Q: The target is Protein UXT from Hydroidolina: MSKNNDLNSKVLQYEDFLNSKLKSDLLEVHKQRDLVYKEMAEYLQLKKTIEIIQQQQKENINSHKQFELRTKIDLGCNFYCQALIPDTSFVYVSVGYGYFVQMTLEEAIIFINKKMKILTEKSDRFVKDSAKIKAHIRLVMEGLREIQNLNVEK
The starting minibinder is: RRRAIRRLRRLLRRFREVLRRDGPDEDEVTGLIIALSNALLAVPRSDDPEARRLRLEVLDVFVEIQRDQ

A model of the two together, with the target as the first chain:
């Protein structure tokens, strides 16, 4: 009787720790990881768009089309482009503090690649945190199974 | 020209010092971003290796500004 009450109390402790702490921590880490993945996906789409623009510039050089189009194109991630055909295109890149810096398309790609490296490091940290929490959950679940086996024997 | 390159180098050094401090002053950072952007426009896109190296260093600084954002 006393030992069964002690085991039932430990079951309640493990279940509380699992549900109120470990599962909650895992959800938060996954939320943060998914926010980083979303930002990475936006930069990859932007890079692809810039590469398409560069390819179109190569084709237009041979056609000698000389008209000026002044259009702000929202490229996502606070990137803006003023398309000047056949002239060199520039993009305005947000660098924080409310300021946009003019970059060539090549410079913007270099900037995106450097940002992607930082974001990859950040996502890797969250992936490692998730793995640690999952391992801790596994240990608690195995502890609960052992308590259940002891109860069956009695 | 070379004067523009020297000014860009000075601005990069000062900006890196400001970024090493905890909680840099927002007005100081904004002023340095504007000055650095203007100096970047004054440096021609030439085959000069020093000019190209400095332009890439400016990109590194702009990435570093956003690390904590």
């Amino acid at each position: 009787m006393s030992k069964n009450n002690d085991l039932n109390s430990k079951v309640l402790q493990y279940e509380d720790f699992l549900n109120s702490k470990l599962k909650s921590d895992l959800l938060e880490v996954h939320k943060q990881r998914d926010l980083v993945y979303k930002e990475m996906a936006e930069y990859l789409q932007l890079k692809k768009t810039i590469e398409i623009i560069q390819q179109q510039q190569k084709e237009n050089i041979n056609s000698h089309k000389q008209f000026e189009l002044r259009t702000k194109i929202d490229l996502g991630c606070n990137f803006y482009c003023q398309a000047l055909i056949p002239d060199t295109s520039f993009v305005y890149v947000s660098v924080g503090y409310g300021y946009f810096v003019q970059m060539t398309l090549e410079e913007a790609i270099i900037f995106i690649n450097k940002k992607m490296k930082i974001l990859t490091e950040k996502s890797d940290r969250f992936v490692k945190d998730s793995a640690k929490i999952k391992a801790h959950i596994r240990l608690v679940m195995e502890g609960l199974r052992e308590i259940q086996n002891l109860n069956v024997e009695k | 020209r070379r004067r523009a390159i020297r000014r860009l180098r000075r601005l990069l050094r000062r900006f890196r010092e400001v970024l090493r401090r905890d909680g840099p002053d927002e007005d100081e950072v904004t002023g340095l971003i504007i000055a650095l952007s203007n100096a970047l426009l004054a440096v021609p896109r030439s085959d000069d290796p020093e000019a190209r190296r400095l332009r890439l260093e400016v990109l590194d600084v702009f990435v570093e500004i956003q690390r904590d954002q």

A: All structures and binding outcomes here are computed, not measured.

Q: I only have budget for variants predicted to improve binding. Does L40K qualify?

A: It qualifies; predicted binding goes up. Leu40, in the binder's second helix, only grazes the target's Val101. Lysine instead hydrogen-bonds to the target's Gln102 backbone and forms a salt bridge with Glu107, so its charged tip probably makes use of polar partners that leucine cannot. This variant becomes the template, the design on which further mutations are made.

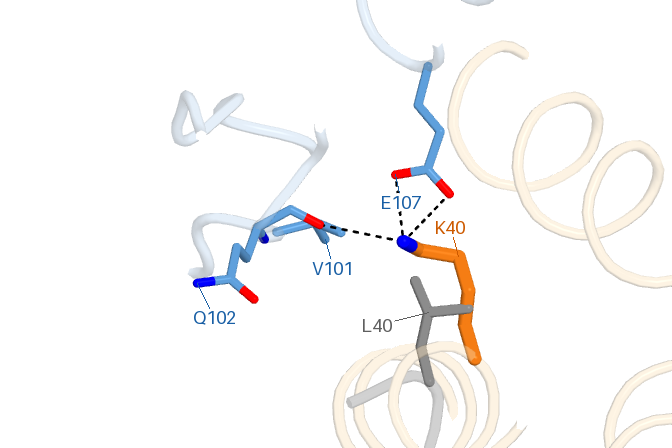
L40K beside target Val101, Gln102 and Glu107, with the old side chain gray, the new one orange and target residues blue. In every panel, a dashed line is a polar contact in that particular model; a bond that most other predictions lack is treated as absent in the text.

Q: Is predicted binding lower or higher after T30R/P44R?

A: Higher. In helix 2, Thr30 hardly reaches target Tyr97, whereas Arg30 lies against it and hydrogen-bonds to its backbone. Binder Gln69 also settles against target Gly96 and Tyr97. Loop position 44 has no lasting contact before or after, though neither mutation is tested alone. Both join the template.

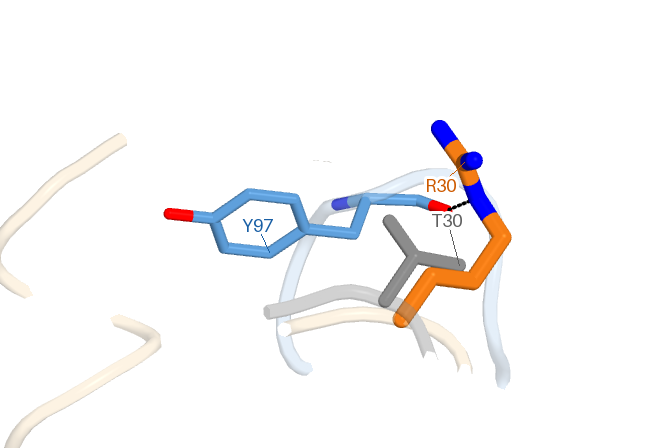
T30R beside target Tyr97.

Q: Is modelled binding gained or reduced with L59F?

A: Reduced, and sharply. Leu59, in helix 3, sits among target Met103, Glu107, Ile110 and Lys114. Phenylalanine meets the same residues, so the contacts don't explain the loss; its rigid ring may fit the space poorly. The template keeps leucine.

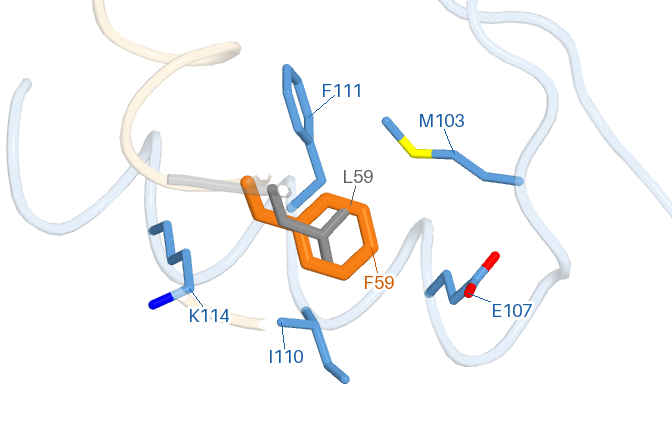
L59F among target Met103, Glu107, Ile110, Phe111 and Lys114.

Q: In your opinion, does L59T push predicted affinity up or down?

A: Down. Threonine touches target Phe111 and Lys114 but gives up Met103, Glu107 and Ile110, and binder Gln69 leaves target Gly96. A short, polar side chain probably cannot fill the space that leucine occupies.

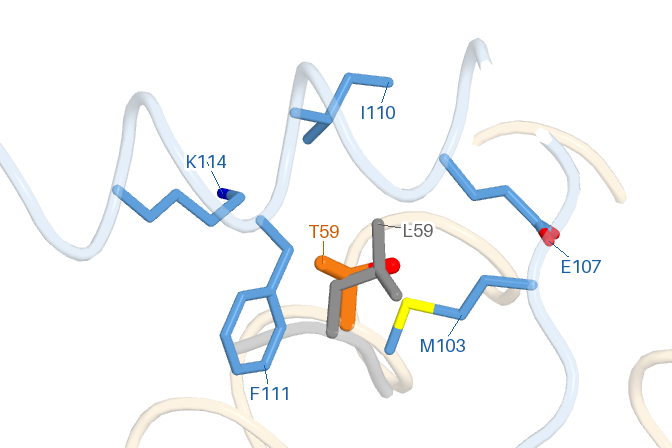
L59T among target Met103, Glu107, Ile110, Phe111 and Lys114.

Q: Does L59F/R67A qualify for my budget?

A: It doesn't; predicted binding goes down. Phe59 again keeps leucine's partners. Further along helix 3, Ala67 loses arginine's contact with target Ile118 and only brushes Lys115, while binder Leu56 moves from target Ile110 to Lys114. The drop is milder than with L59F alone, for reasons the contacts leave unclear.

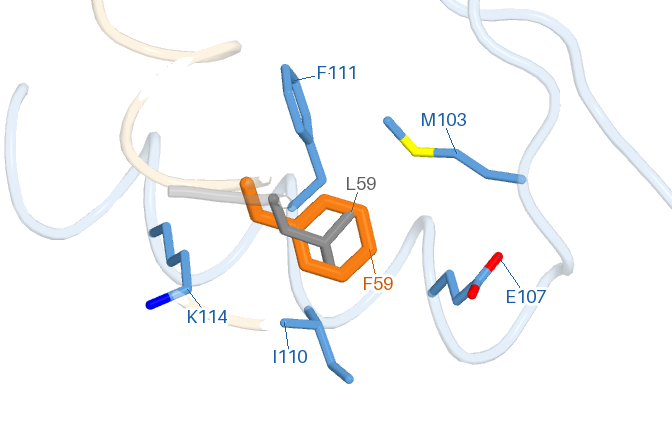
L59F with target Met103, Glu107, Ile110, Phe111 and Lys114.

Q: Is binding expected to be lower or higher after F62T/Q66H?

A: Much lower. In the template's helix 3, Phe62 covers target Val95 and Val101, while Gln66 rests on target Val95 and Phe111 and hydrogen-bonds to Lys115 and the Ser94 backbone. The variant cannot be placed reliably on the target, so its contacts are unknown, and neither mutation can be singled out.

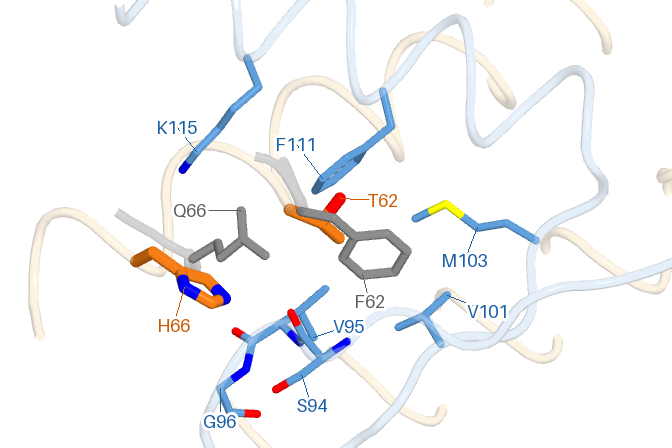
F62T/Q66H laid onto the template's pose, near target Ser94, Val95, Val101, Phe111 and Lys115.

Q: Is predicted binding gained or reduced with S37T/K40Y?

A: Reduced. In helix 2, Thr37 meets target Val101, which serine only skims. Tyr40 leans on target Glu107 and hydrogen-bonds to it, but lysine's salt bridge and its bond to the Gln102 backbone disappear. Those losses may outweigh the added packing.

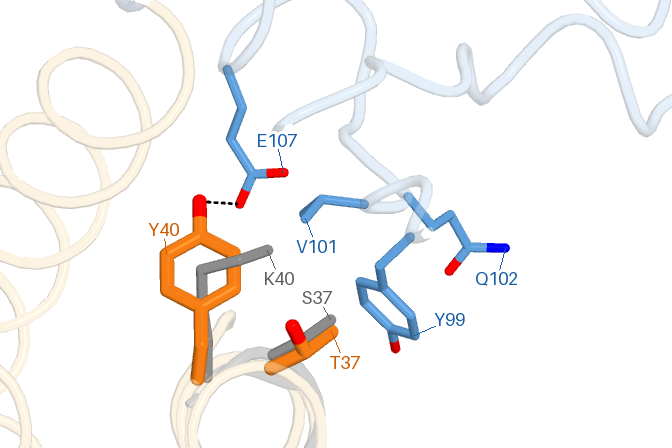
S37T/K40Y near target Tyr99, Val101, Gln102 and Glu107.

Q: Would you expect K40Y/D60F to push affinity up or down?

A: Far down, by prediction. Tyr40 again loses lysine's salt bridge to target Glu107. In helix 3, Phe60 still touches target Lys114 but cannot pair with its charge as aspartate does. Removing both charge pairs plausibly explains the fall, even though binder Arg55 picks up a bridge to target Glu107.

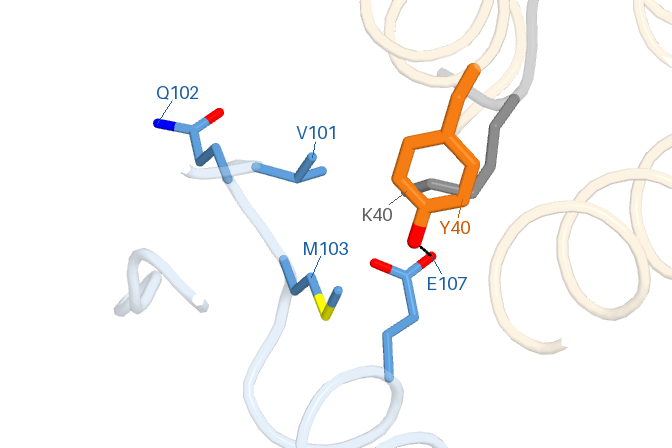
K40Y near target Val101, Gln102, Met103 and Glu107.

Q: Does Q66W qualify as a predicted improvement?

A: It doesn't; computed binding is flat. Tryptophan gives up glutamine's hydrogen bonds and lies against target Lys115, Ile118 and Leu119. Binder Phe62 gains target Phe111, while binder Gln69 loses its contacts. New nonpolar packing may roughly repay what is lost. The template keeps Gln66.

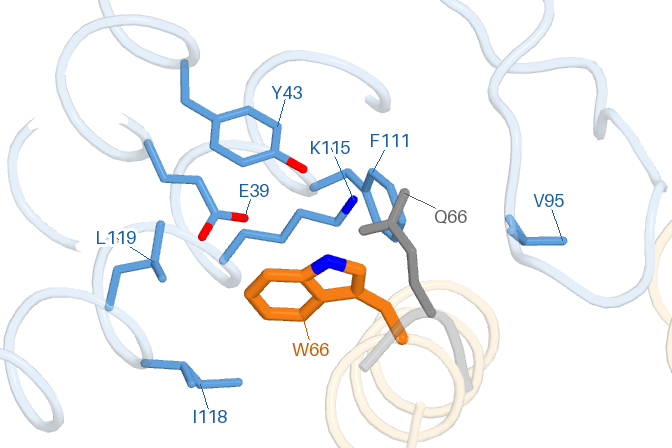
Q66W near target Val95, Phe111, Lys115, Ile118 and Leu119.

Q: Is modelled binding lower or higher after S37L/F62G?

A: Lower. Leu37 reaches target Val101, but Gly62 has no side chain to replace the ring over Val95 and Val101. Binder Glu26 and Val29 also come off target Tyr97, and binder Arg30 loses its hydrogen bond there. The missing ring and glycine's tendency to loosen helices are plausible causes.

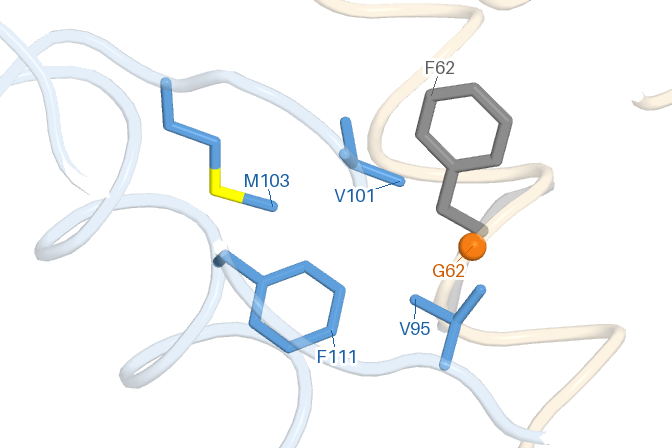
F62G near target Val95, Val101, Met103 and Phe111.

Q: Is binding predicted to be gained or reduced with I34G/L59Y?

A: Greatly reduced. No dependable bound structure emerges, so only the old contacts offer clues. Glycine removes the helix 2 side chain that rests on target Tyr99, and tyrosine puts a ring at binder position 59, where phenylalanine already fares badly. Either could contribute.

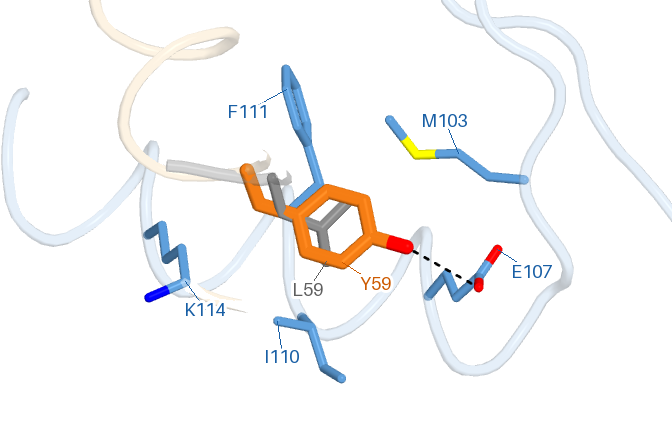
L59Y with target Met103, Glu107, Ile110, Phe111 and Lys114.

Q: What's your view: does I34M/L41Q/Q66I move predicted affinity up or down?

A: Down. In helix 2, Met34 keeps the contact with target Tyr99, and Gln41 scarcely meets target Gln102, like the leucine before it. Ile66 stays on target Val95 and Phe111 but cannot hydrogen-bond to Ser94 or Lys115. Unlike tryptophan, it finds no new partners in exchange, which may contribute to the decline.

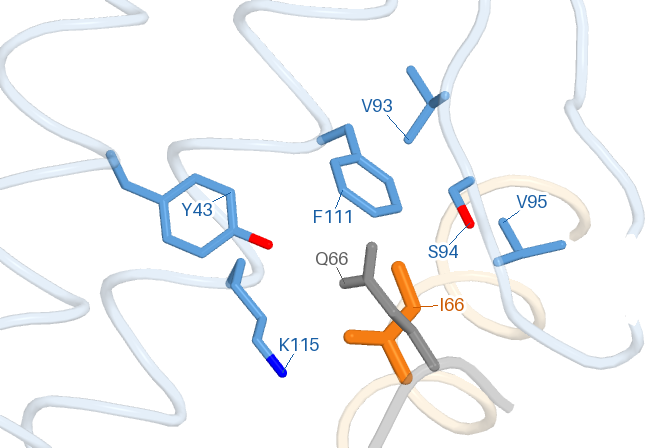
Q66I near target Ser94, Val95, Phe111 and Lys115.

Q: Does V29F/F62W/Q69F earn a place in my budget?

A: It doesn't; predicted binding is flat. Phe29, in helix 2, keeps valine's contact with target Tyr97. Trp62 extends its position's reach to target Met103 and Phe111, and Phe69, at the binder's tail, adds target Val95. Meanwhile binder Leu59 loses target Lys114, and binder Ile65 trades target Tyr97 for Val95. Together, the larger side chains bring no evident benefit.

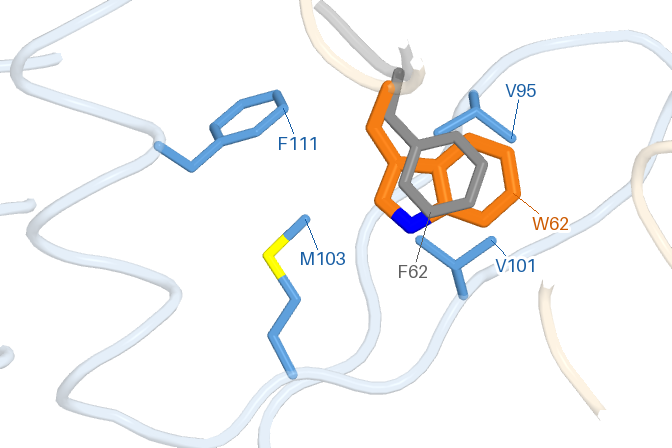
F62W near target Val95, Val101, Met103 and Phe111.

Q: Is computed binding lower or higher after A35Q/V63L/Q66D?

A: Neither; essentially the same. Position 35, in helix 2, has no stable target contact either way. In helix 3, Leu63 adds target Ile118, and Asp66 swaps glutamine's contacts for a salt bridge with target Lys115. Binder Leu59 and Asp60 lose some packing, so the changes may cancel. The template is unchanged.

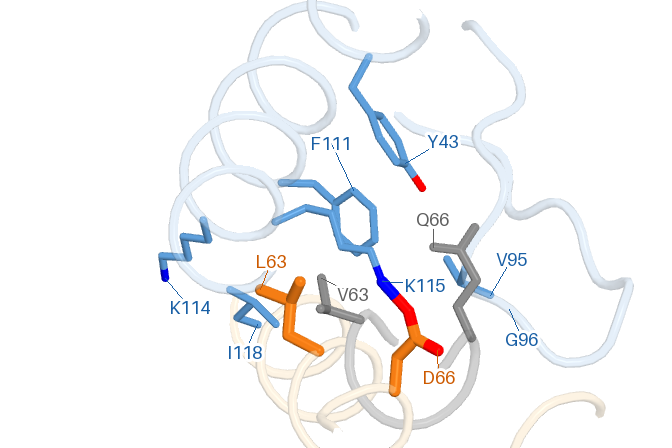
V63L/Q66D near target Val95, Phe111, Lys114, Lys115 and Ile118.

Q: Is predicted binding gained or reduced with S37W/K40L/L56A?

A: Gained. Where serine makes only glancing contact, Trp37 spreads over target Val101, Gln102, Met103 and Glu107 and hydrogen-bonds to the Gln102 backbone. Leu40 surrenders lysine's bonds, but binder Arg44 now makes the same links to target Gln102 and Glu107. In helix 3, Ala56 loses target Ile110, and Leu59 leaves target Met103 and Glu107. The broad ring and the substitute salt bridge probably outweigh these losses, though no mutation is isolated. All three enter the template.

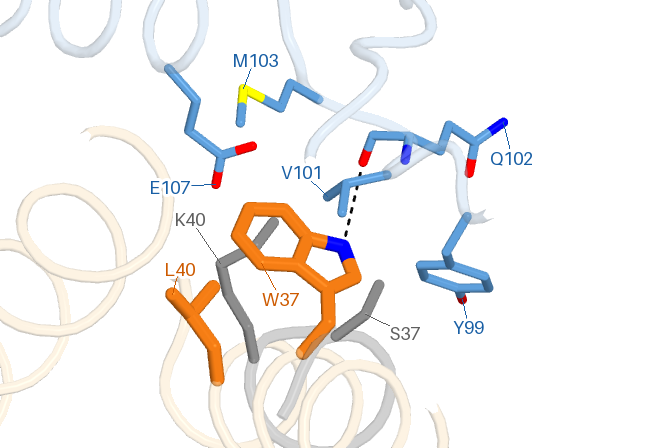
S37W/K40L near target Tyr99, Val101, Gln102, Met103 and Glu107.

Q: Do you think I34G/L59Y/Q66N pushes modelled affinity up or down?

A: Down, by a wide margin. Gly34 nearly loses touch with target Tyr99. Tyr59 adds target Met103 and Glu107, perhaps crowding binder Trp37, and binder Phe62 comes off target Val101. Asn66 keeps the bond to target Ser94 and adds one to Lys115, but loses Val95. The result echoes the earlier I34G/L59Y, so asparagine need not be the cause.

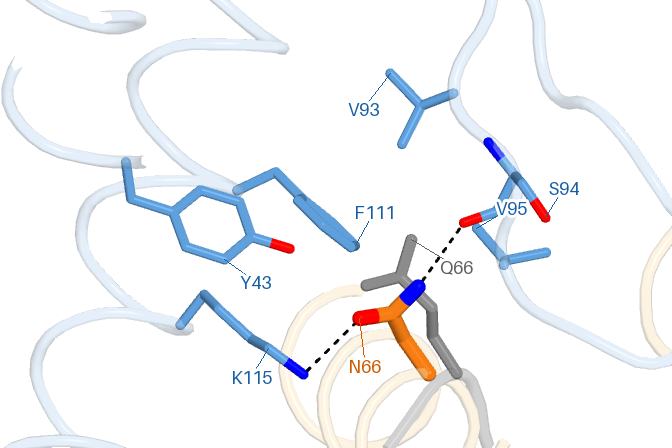
Q66N near target Ser94, Val95, Phe111 and Lys115.

Q: On this template, does V63L/Q66D qualify for my budget?

A: It doesn't; predicted binding falls steeply. Leu63 again adds target Ile118 and Asp66 pairs with target Lys115, but the binder shifts position. Its Glu26 contact and Arg30 hydrogen bond with target Tyr97 vanish, and its Trp37 leaves target Met103. The pair is neutral alongside A35Q on the previous template, so its effect seems to depend on the surrounding sequence.

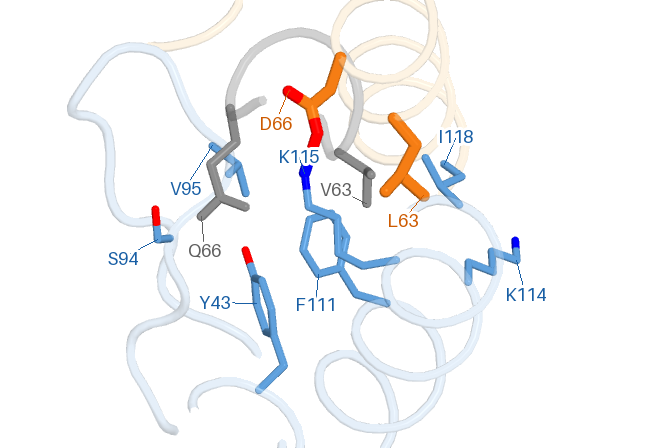
V63L/Q66D near target Ser94, Val95, Phe111, Lys115 and Ile118.

Q: Is predicted binding lower or higher after A56S/I65A?

A: Higher. Ala56 only brushes target Lys114, whereas serine's hydroxyl hydrogen-bonds to it. Also in helix 3, Ile65 makes faint contact with target Val95, as alanine does with Val95 and Tyr97. The new bond is a plausible reason, but the mutations are not tested separately. Both are kept.

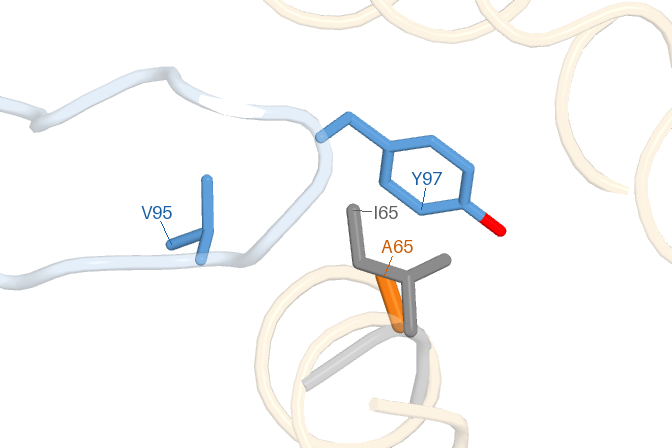
I65A near target Val95 and Tyr97.

Q: Which design comes out best overall?

A: The one carrying T30R/S37W/L40/P44R/L56S/I65A, where Leu40 is the original residue restored after its spell as lysine. It is predicted to bind far better than the start, with a confidently modelled interface.

Its sequence is: RRRAIRRLRRLLRRFREVLRRDGPDEDEVRGLIIALWNALLAVRRSDDPEARRLRSEVLDVFVEAQRDQ

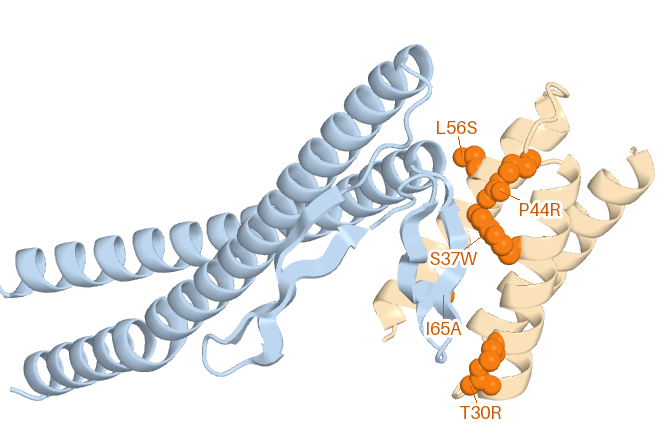
The final complex, with the target pale blue, the binder pale orange and side chains that differ from the start as orange spheres.

Q: What does this target want from a binder?

A: The predictions favor two helices that cover its nonpolar strand and helix surfaces, with polar links around them. In helix 2, binder Glu26, Val29, Arg30, Ile33 and Ile34 gather around target Tyr97 and Tyr99, with the arginine bonding to the Tyr97 backbone. A broad tryptophan at 37 covers target Val101 and Met103. A long, positive side chain, either Lys40 or Arg44, links to the target's Gln102 backbone and Glu107.

In helix 3, they favor leucine at 59, an aromatic ring at 62 over target Val95 and Val101, and valine at 63 against target Phe111. Binder Ser56 and Asp60 give target Lys114 polar partners. Glutamine at 66 bonds to target Ser94 and Lys115, although tryptophan does about as well on an earlier template.

The predictions argue against a ring or threonine at 59, and against combinations that put glycine at 34 or 62 or strip the charges from both 40 and 60. Extra bulk alone promises no gain, and mutations tolerated on one template may be costly on another.